Student: My target is a STAS domain-containing protein from Geodermatophilus, possibly just one domain of it: MLHTHDRALVATLDRSAGTIRVSGHLTSLGADLVRGTADQLRSDGHLRVTLDVRGVRAADDEGWAVLRELHRDFRRDGGELLIRG

The starting design is this antibody Fv: VH: DVQLQESGPSLVKPSQTLSLTCSVTGDSGSFKRSSWIRKFPGNRLEYMGYVDHKGNSHYNPSLKSRISITRDTSKNQYYLDLNSVTTEDTATYYCANGLGSYWGQGTLVTVSA VL: DIVLTQSPATLSVTPGNSVSLSCRASQSIHENLHWYQQKSHESPRLLIKFASELESGIPSRFSGSGSGTDFTLSINSVETEDFGMYFCQQVKNKIHTFGGGTKLEIK

Predicted complex (target, then binder):
Amino acid sequence: MLHTHDRALVATLDRSAGTIRVSGHLTSLGADLVRGTADQLRSDGHLRVTLDVRGVRAADDEGWAVLRELHRDFRRDGGELLIRG
Amino acid sequence: DVQLQESGPSLVKPSQTLSLTCSVTGDSGSFKRSSWIRKFPGNRLEYMGYVDHKGNSHYNPSLKSRISITRDTSKNQYYLDLNSVTTEDTATYYCANGLGSYWGQGTLVTVSA
Amino acid sequence: DIVLTQSPATLSVTPGNSVSLSCRASQSIHENLHWYQQKSHESPRLLIKFASELESGIPSRFSGSGSGTDFTLSINSVETEDFGMYFCQQVKNKIHTFGGGTKLEIK
């Protein structure tokens, strides 16, 4: 069982700017939180969503795979997921 | 590489429905968001609406009662229907991708008796 | 409702000189502004995306700046092929409204 505090991703949302700032661990669970948040911003009409991952301390392959899929999904919609690393 | 091309009638009578097709080539995997824009005489551009990757349509409120934007995933085509046209709907009609990096060539539609 | 106001309506310039075009939004759109060029009988051509990002294939004499409500398109050393209409477009909301345009013409 993962200790949620040690593996948690913390996300701060600037809804007006379309920006998600994240810190902590990027696991598949944390990346799913990011996906849901980004999807909501896309539904709100944001053509570009900015994902700031500079605060991520560690990431696993599953977490990165979720973000790559999300990046591809944004491009299919004619938009952009800008990852700021 | 993505290419867009508008097609449809160049002349429509008042009170009829204007129907246009946007054909997309070079994007064989899935539909992308496609927008319809028109340019009036006098160089004014109007964003009409779009259909998103999930198939939901979003319309300019000024046109909401008259406009329908749909798609056919099997043909990579997007459709514009504008009901009850008047001479004020005379314009060049364009389709474009979501970022606006690709536009069709445009098709002039004249509404005249 | 986000309204974009472009100024001036017409800008006359001698080739070789530099110009700046203004676009003002009625409320903050952050960096969600695109600039287009449209020459007679052509489709709009994307020049600048997201306020300041030069689109691939666009000459570096074009640049964009600003955020929030005040935006500028700059053209260094205008060339004869640059004459035509210039439009800003906000892309913050679902309905991407355009400004009224600036006509760039030879002086």

How does it sit on the target?

Tutor: Every structure and outcome we discuss is computed, and none is measured. Numbering runs sequentially along each chain, not by an antibody scheme.

The target's loop residue L47 is central, contacted by heavy-chain R33 and L99 and light-chain V91 and H96. Heavy-chain H53 hydrogen-bonds to target R42, and L99 makes a backbone hydrogen bond with target G78. Light-chain F50 rests against target R48, which forms a salt bridge with light-chain E53. Light-chain H30 and K92 hydrogen-bond to target S16. We compare each candidate with the parent, the best design so far.

Student: Say we engineer light-chain F50L. Gain, loss or no real change in predicted binding?

Tutor: A large loss, so the parent stays. F50, in CDR-L2, lies against target R48, but with leucine the complex has no reliable placement. A flat aromatic face suits arginine, and a branched side chain may be a poor substitute.

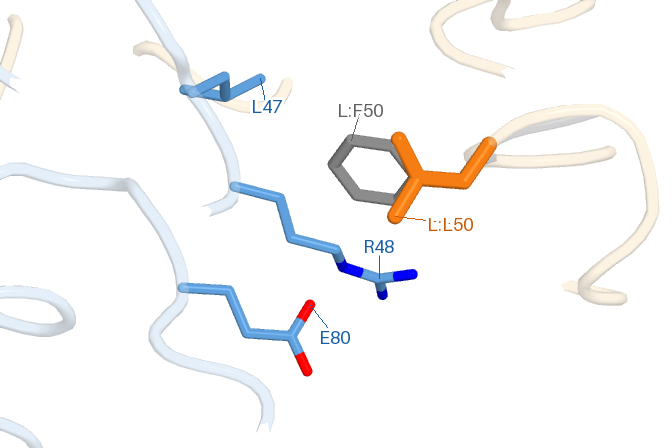
Light-chain F50L near target L47, R48 and E80, overlaid on the parent's pose, with the old side chain gray, the new one orange and the target blue. These views use one predicted model apiece and draw its polar contacts as dashes; some don't hold up in repeat predictions, and the text doesn't count them.

Student: Tag the candidate with light-chain F50Y, V91F and N93D: better, worse or tie?

Tutor: Predicted worse, and we drop it. In the parent these residues meet target R48, L47 and, faintly, G45, respectively. The candidate's pose is too uncertain to read, and the blame can't be divided among the changes.

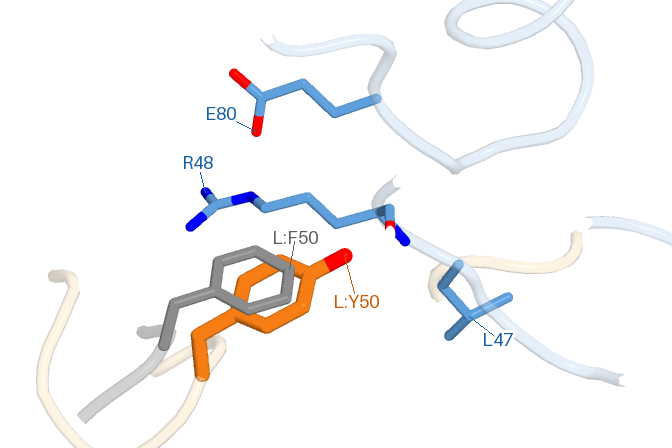
Light-chain F50Y beside target L47, R48 and E80.

Student: I'm deciding whether to order heavy-chain F31K. Should it bind better or worse than the parent?

Tutor: Better; predicted binding improves, and this becomes the parent. Both residues at this CDR-H1 position only graze target R76, and heavy-chain L99 loses its backbone bond to target G78. The contacts don't explain the gain.

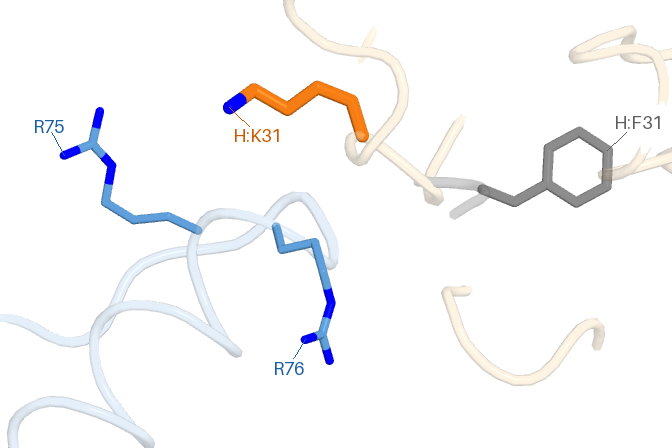
Heavy-chain F31K near target R75 and R76, with the parent overlaid on the candidate's pose.

Student: Suppose we combine heavy-chain S30T and H53L with light-chain F50I. Gain, loss or no real change?

Tutor: A large predicted loss, so none is kept. S30 has no lasting contact, but H53 leans on target R42 and D77, and F50 on target L47 and R48. No dependable pose emerges. Losing either ring could matter, though neither is isolated here.

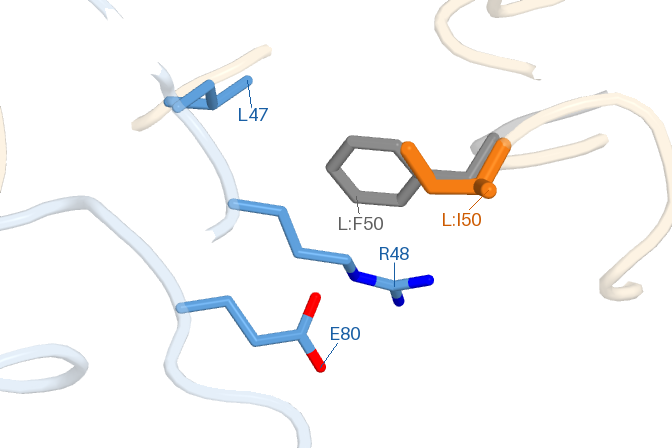
Light-chain F50I near target L47, R48 and E80, overlaid on the parent's pose.

Student: How would you tag heavy-chain G98N?

Tutor: Predicted worse, and the parent stands. This CDR-H3 glycine skims target L47 and G78, whereas asparagine presses against L47 and hydrogen-bonds to the G78 backbone. Added contacts need not help: perhaps the loop depends on glycine's flexibility, or burying an amide costs more than it returns.

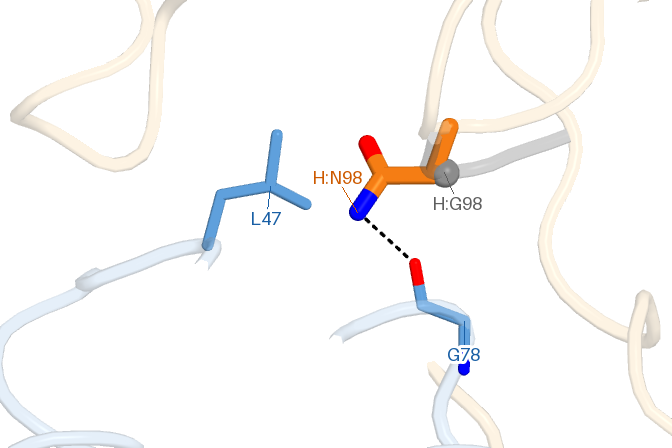
Heavy-chain G98N beside target L47 and G78.

Student: Would light-chain H30N be a better or worse one to order?

Tutor: Far worse; predicted binding drops, so histidine stays. In CDR-L1, H30 hydrogen-bonds to target S16 and nestles against S16 and A17, while the smaller asparagine hardly reaches them. Light-chain K94 also loses target G45, although heavy-chain L99 regains its bond to target G78. This pose seems to rely on histidine's hold on the S16 loop.

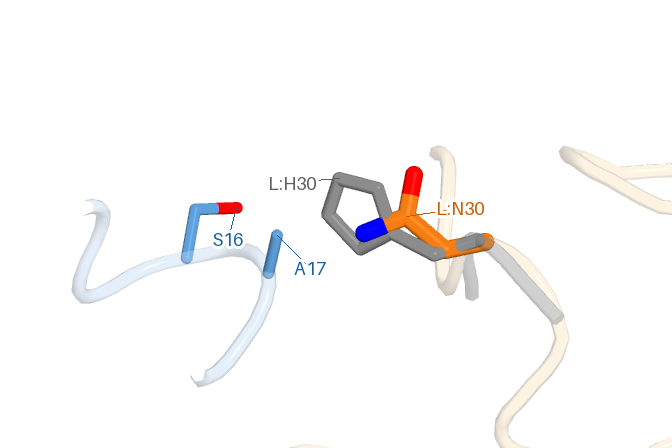
Light-chain H30N beside target S16 and A17.

Student: Say we put in heavy-chain S101E. Gain, loss or no real change?

Tutor: A predicted gain, and we carry it forward alongside F31K. The serine in CDR-H3 makes no consistent contact, while glutamate forms a salt bridge with target R75. Its greater reach and negative charge probably account for the improvement.

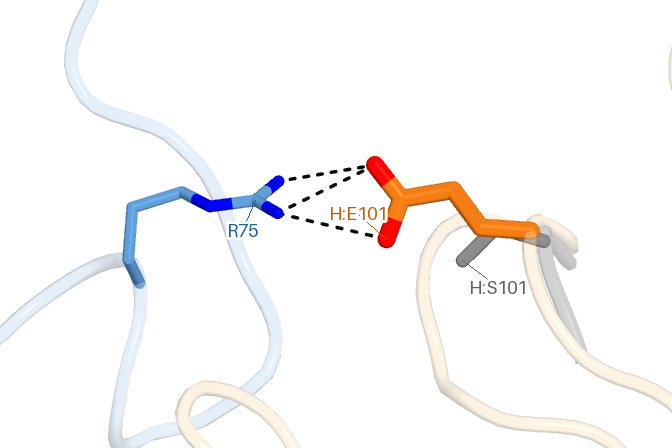
Heavy-chain S101E beside target R75.

Student: Better, worse or tie for heavy-chain S30Y?

Tutor: A predicted tie, so we keep serine. Neither residue engages the target steadily from this part of CDR-H1, and the added ring apparently has nothing to rest on.

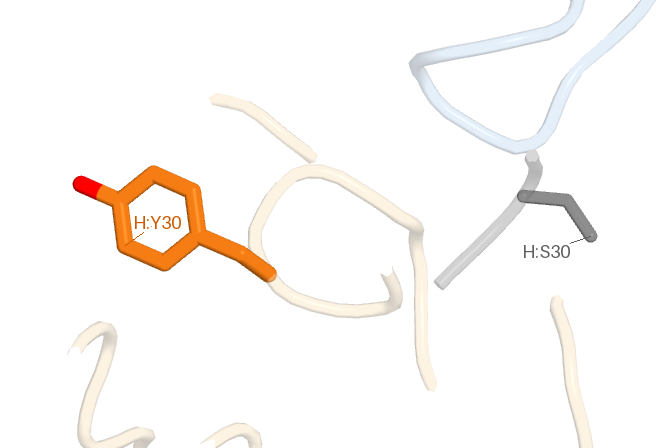
Heavy-chain S30Y, with the parent overlaid on the candidate's pose and no target residue near enough to draw.

Student: If I order heavy-chain L99V, should I expect better or worse binding?

Tutor: Much worse, by prediction, and it is set aside. From CDR-H3, leucine contacts target L47, G79 and E80, while valine only brushes L47 and G78. Light-chain K92 gains contact with target S16, but heavy-chain E101 loses its salt bridge. In this pose, valine seems too short to fill leucine's space.

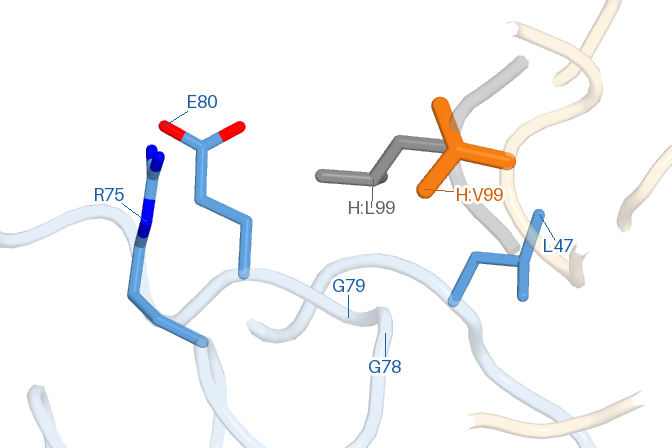
Heavy-chain L99V among target L47, R75, G78, G79 and E80.

Student: Say we engineer light-chain H30L. Which way does binding go?

Tutor: A large predicted loss; the parent stays. Leucine still touches target A17 but cannot hydrogen-bond to S16. Heavy-chain S30 and light-chain H96 gain bonds to the target backbone, yet the E101 salt bridge goes, as do the contacts of light-chain F50 with target L47 and light-chain K94 with target G45. As with asparagine, releasing S16 may unsettle the wider interface.

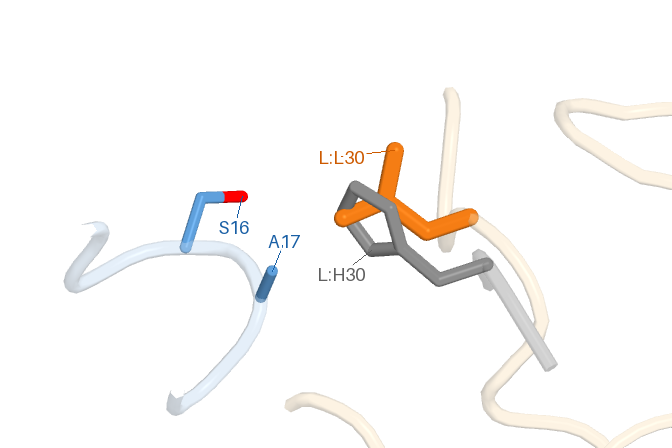
Light-chain H30L beside target S16 and A17.

Student: What tag does heavy-chain G29L get?

Tutor: Predicted worse, so glycine remains. Neither residue holds a target contact, so the effect is presumably indirect, perhaps through the shape of CDR-H1. Heavy-chain H53 trades target D77 for D39 and S43, L99 loses target G79, and E101 parts from target R75.

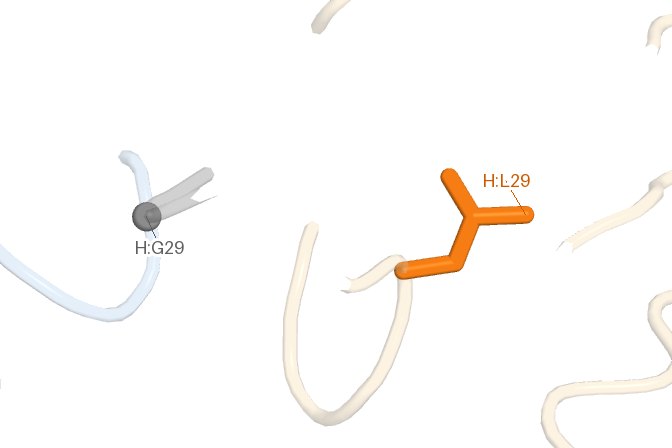
Heavy-chain G29L, with the parent overlaid on the candidate's pose and no target residue within drawing range.

Student: I'm considering ordering heavy-chain L99H. Better or worse than the parent?

Tutor: Far worse in predicted binding, and we discard it. Histidine keeps leucine's contacts with target L47 and G79 but not E80, and the E101 salt bridge disappears. A rigid, polar ring may fit poorly here and, like valine, disturb the rest of CDR-H3.

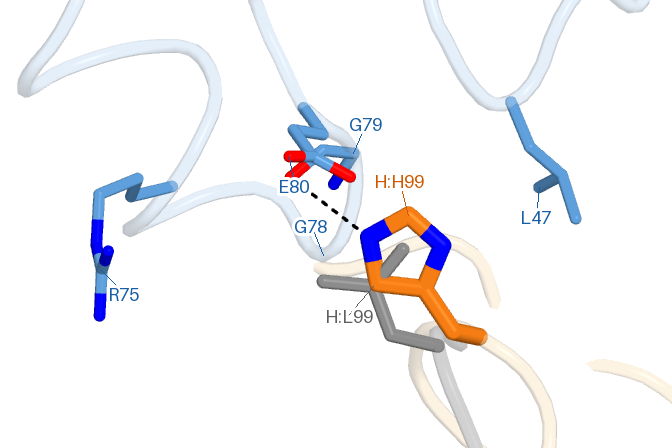
Heavy-chain L99H among target L47, R75, G78, G79 and E80.

Student: Suppose we make heavy-chain K31R. Gain, loss or no real change?

Tutor: No real change is predicted, so lysine stays. Both make only glancing contact with target R76. Either long, basic side chain seems acceptable at this edge of the interface.

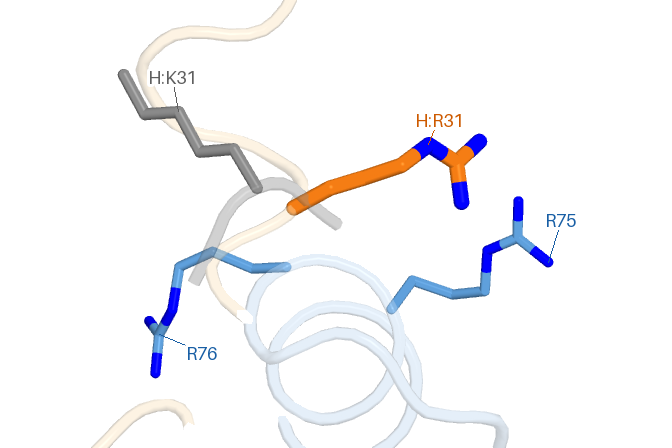
Heavy-chain K31R near target R75 and R76.

Student: Tag heavy-chain K32E for me.

Tutor: Predicted worse, and it isn't kept. The CDR-H1 lysine lies along target R76 and D77. Glutamate exchanges that packing for a backbone hydrogen bond with R76, which needs no particular side chain. It forms no salt bridge, and its charge may be unwelcome near D77.

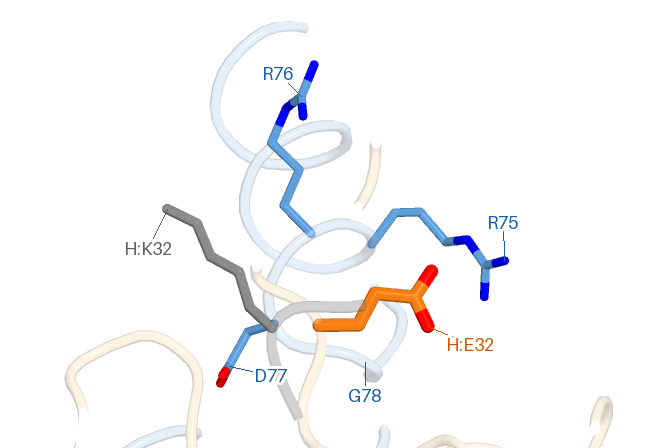
Heavy-chain K32E near target R75, R76, D77 and G78.

Student: What about ordering heavy-chain R33T and L99G together with light-chain N32D? Better or worse?

Tutor: Better; predicted binding improves, and this is the new parent. The pose shifts. Where R33 lay against target L47, T33 hydrogen-bonds to target D77 through both backbone and side chain. G99 only skims target L47, D77 and G78. Light-chain D32 comes just within reach of target R48, where asparagine had no stable contact.

In CDR-H2, heavy-chain Y50 gains hydrogen bonds to the backbone of target S43 and G45, and D52 bonds to S43. Meanwhile heavy-chain H53 leaves target D77, the E101 salt bridge goes, and light-chain H30 loses its bond to target S16.

Removing two bulky side chains may let the antibody settle differently, which would explain why leucine is dispensable here after mattering in the old pose. No single change can take the credit.

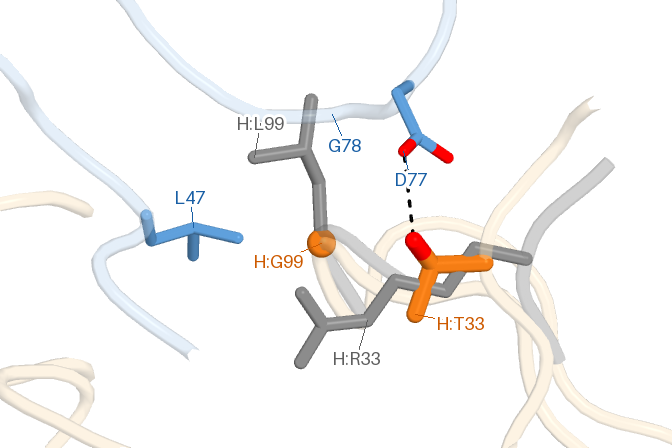
Heavy-chain L99G and R33T near target L47, D77 and G78, with the parent overlaid on the candidate's pose.

Student: Say we engineer light-chain H30N into this parent. Gain, loss or no real change?

Tutor: No real change in predicted binding, and we retain histidine. H30 now rests only on target A17. Asparagine grazes S16 and A17, and light-chain N93 picks up target H46. The change that was so costly earlier is probably harmless because histidine no longer has an S16 bond to lose.

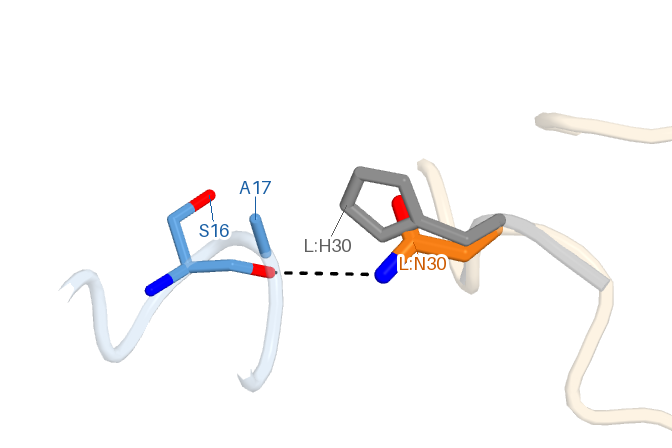
Light-chain H30N next to target S16 and A17.

Student: And light-chain F50Y by itself: better, worse or tie?

Tutor: Predicted far worse, so the parent stands. Phenylalanine contacts target L47, R48 and E80. Tyrosine stays against R48 and hydrogen-bonds to its backbone, but gives up L47 and E80. Accommodating the hydroxyl may pull the ring out of a snug fit.

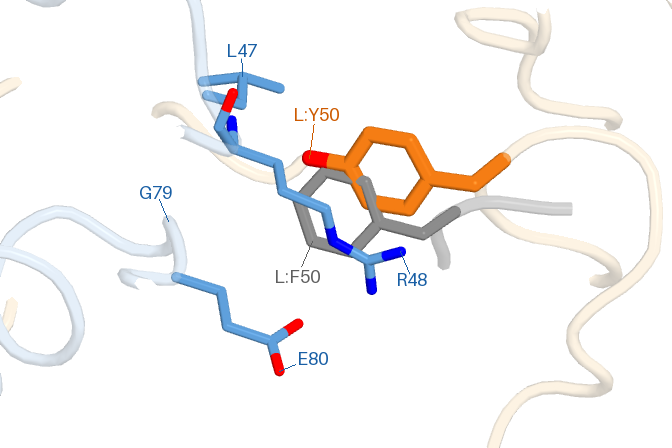
Light-chain F50Y among target L47, R48, G79 and E80.

Student: Which design comes out best overall?

Tutor: The one with heavy-chain F31K, R33T, L99G and S101E plus light-chain N32D. It is predicted to bind far better than the start, with a confidently modelled interface: VH: DVQLQESGPSLVKPSQTLSLTCSVTGDSGSKKTSSWIRKFPGNRLEYMGYVDHKGNSHYNPSLKSRISITRDTSKNQYYLDLNSVTTEDTATYYCANGGGEYWGQGTLVTVSA VL: DIVLTQSPATLSVTPGNSVSLSCRASQSIHEDLHWYQQKSHESPRLLIKFASELESGIPSRFSGSGSGTDFTLSINSVETEDFGMYFCQQVKNKIHTFGGGTKLEIK

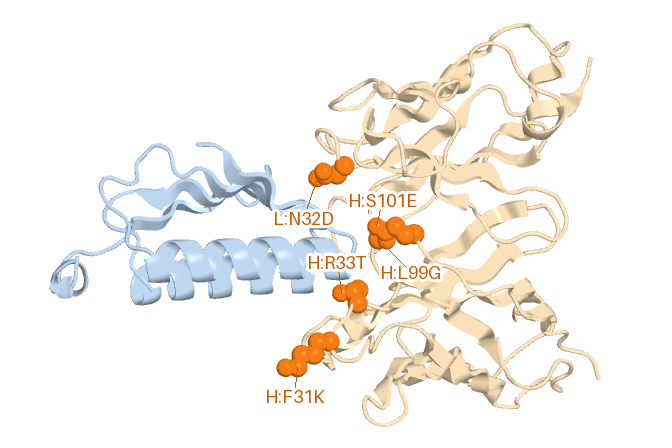
The whole final complex, with the target pale blue, the binder pale orange and side chains that differ from the start as orange spheres.

Student: So what does this target want from a binder?

Tutor: The predictions favor close packing around target L47, surrounded by hydrogen bonds. Light-chain H34, F50 and V91 enclose L47, and F50 also covers target R48, with acidic light-chain E53 supplying a salt bridge. Light-chain V91, K92, K94 and H96 bond along the target's D44 to L47 stretch, largely through backbone atoms.

The target's D39 to S43 helix suits polar partners: heavy-chain Y50, D52, H53, K54 and H58. Target R76 and D77 are met by the long heavy-chain K32 and the small, polar T33, the latter favored in combination with heavy-chain G99 and light-chain D32.

Some preferences depend on the pose. Heavy-chain L99 and the light-chain H30 bond to target S16 appear important before the shift, and heavy-chain E101 reaches target R75 only in that earlier arrangement.

The predictions argue against replacing light-chain F50, even with tyrosine, against acid at heavy-chain 32, and against leucine or asparagine in place of the glycines at heavy-chain 29 and 98, respectively. Above all, they discourage counting on a new hydrogen bond when it comes at the cost of existing packing.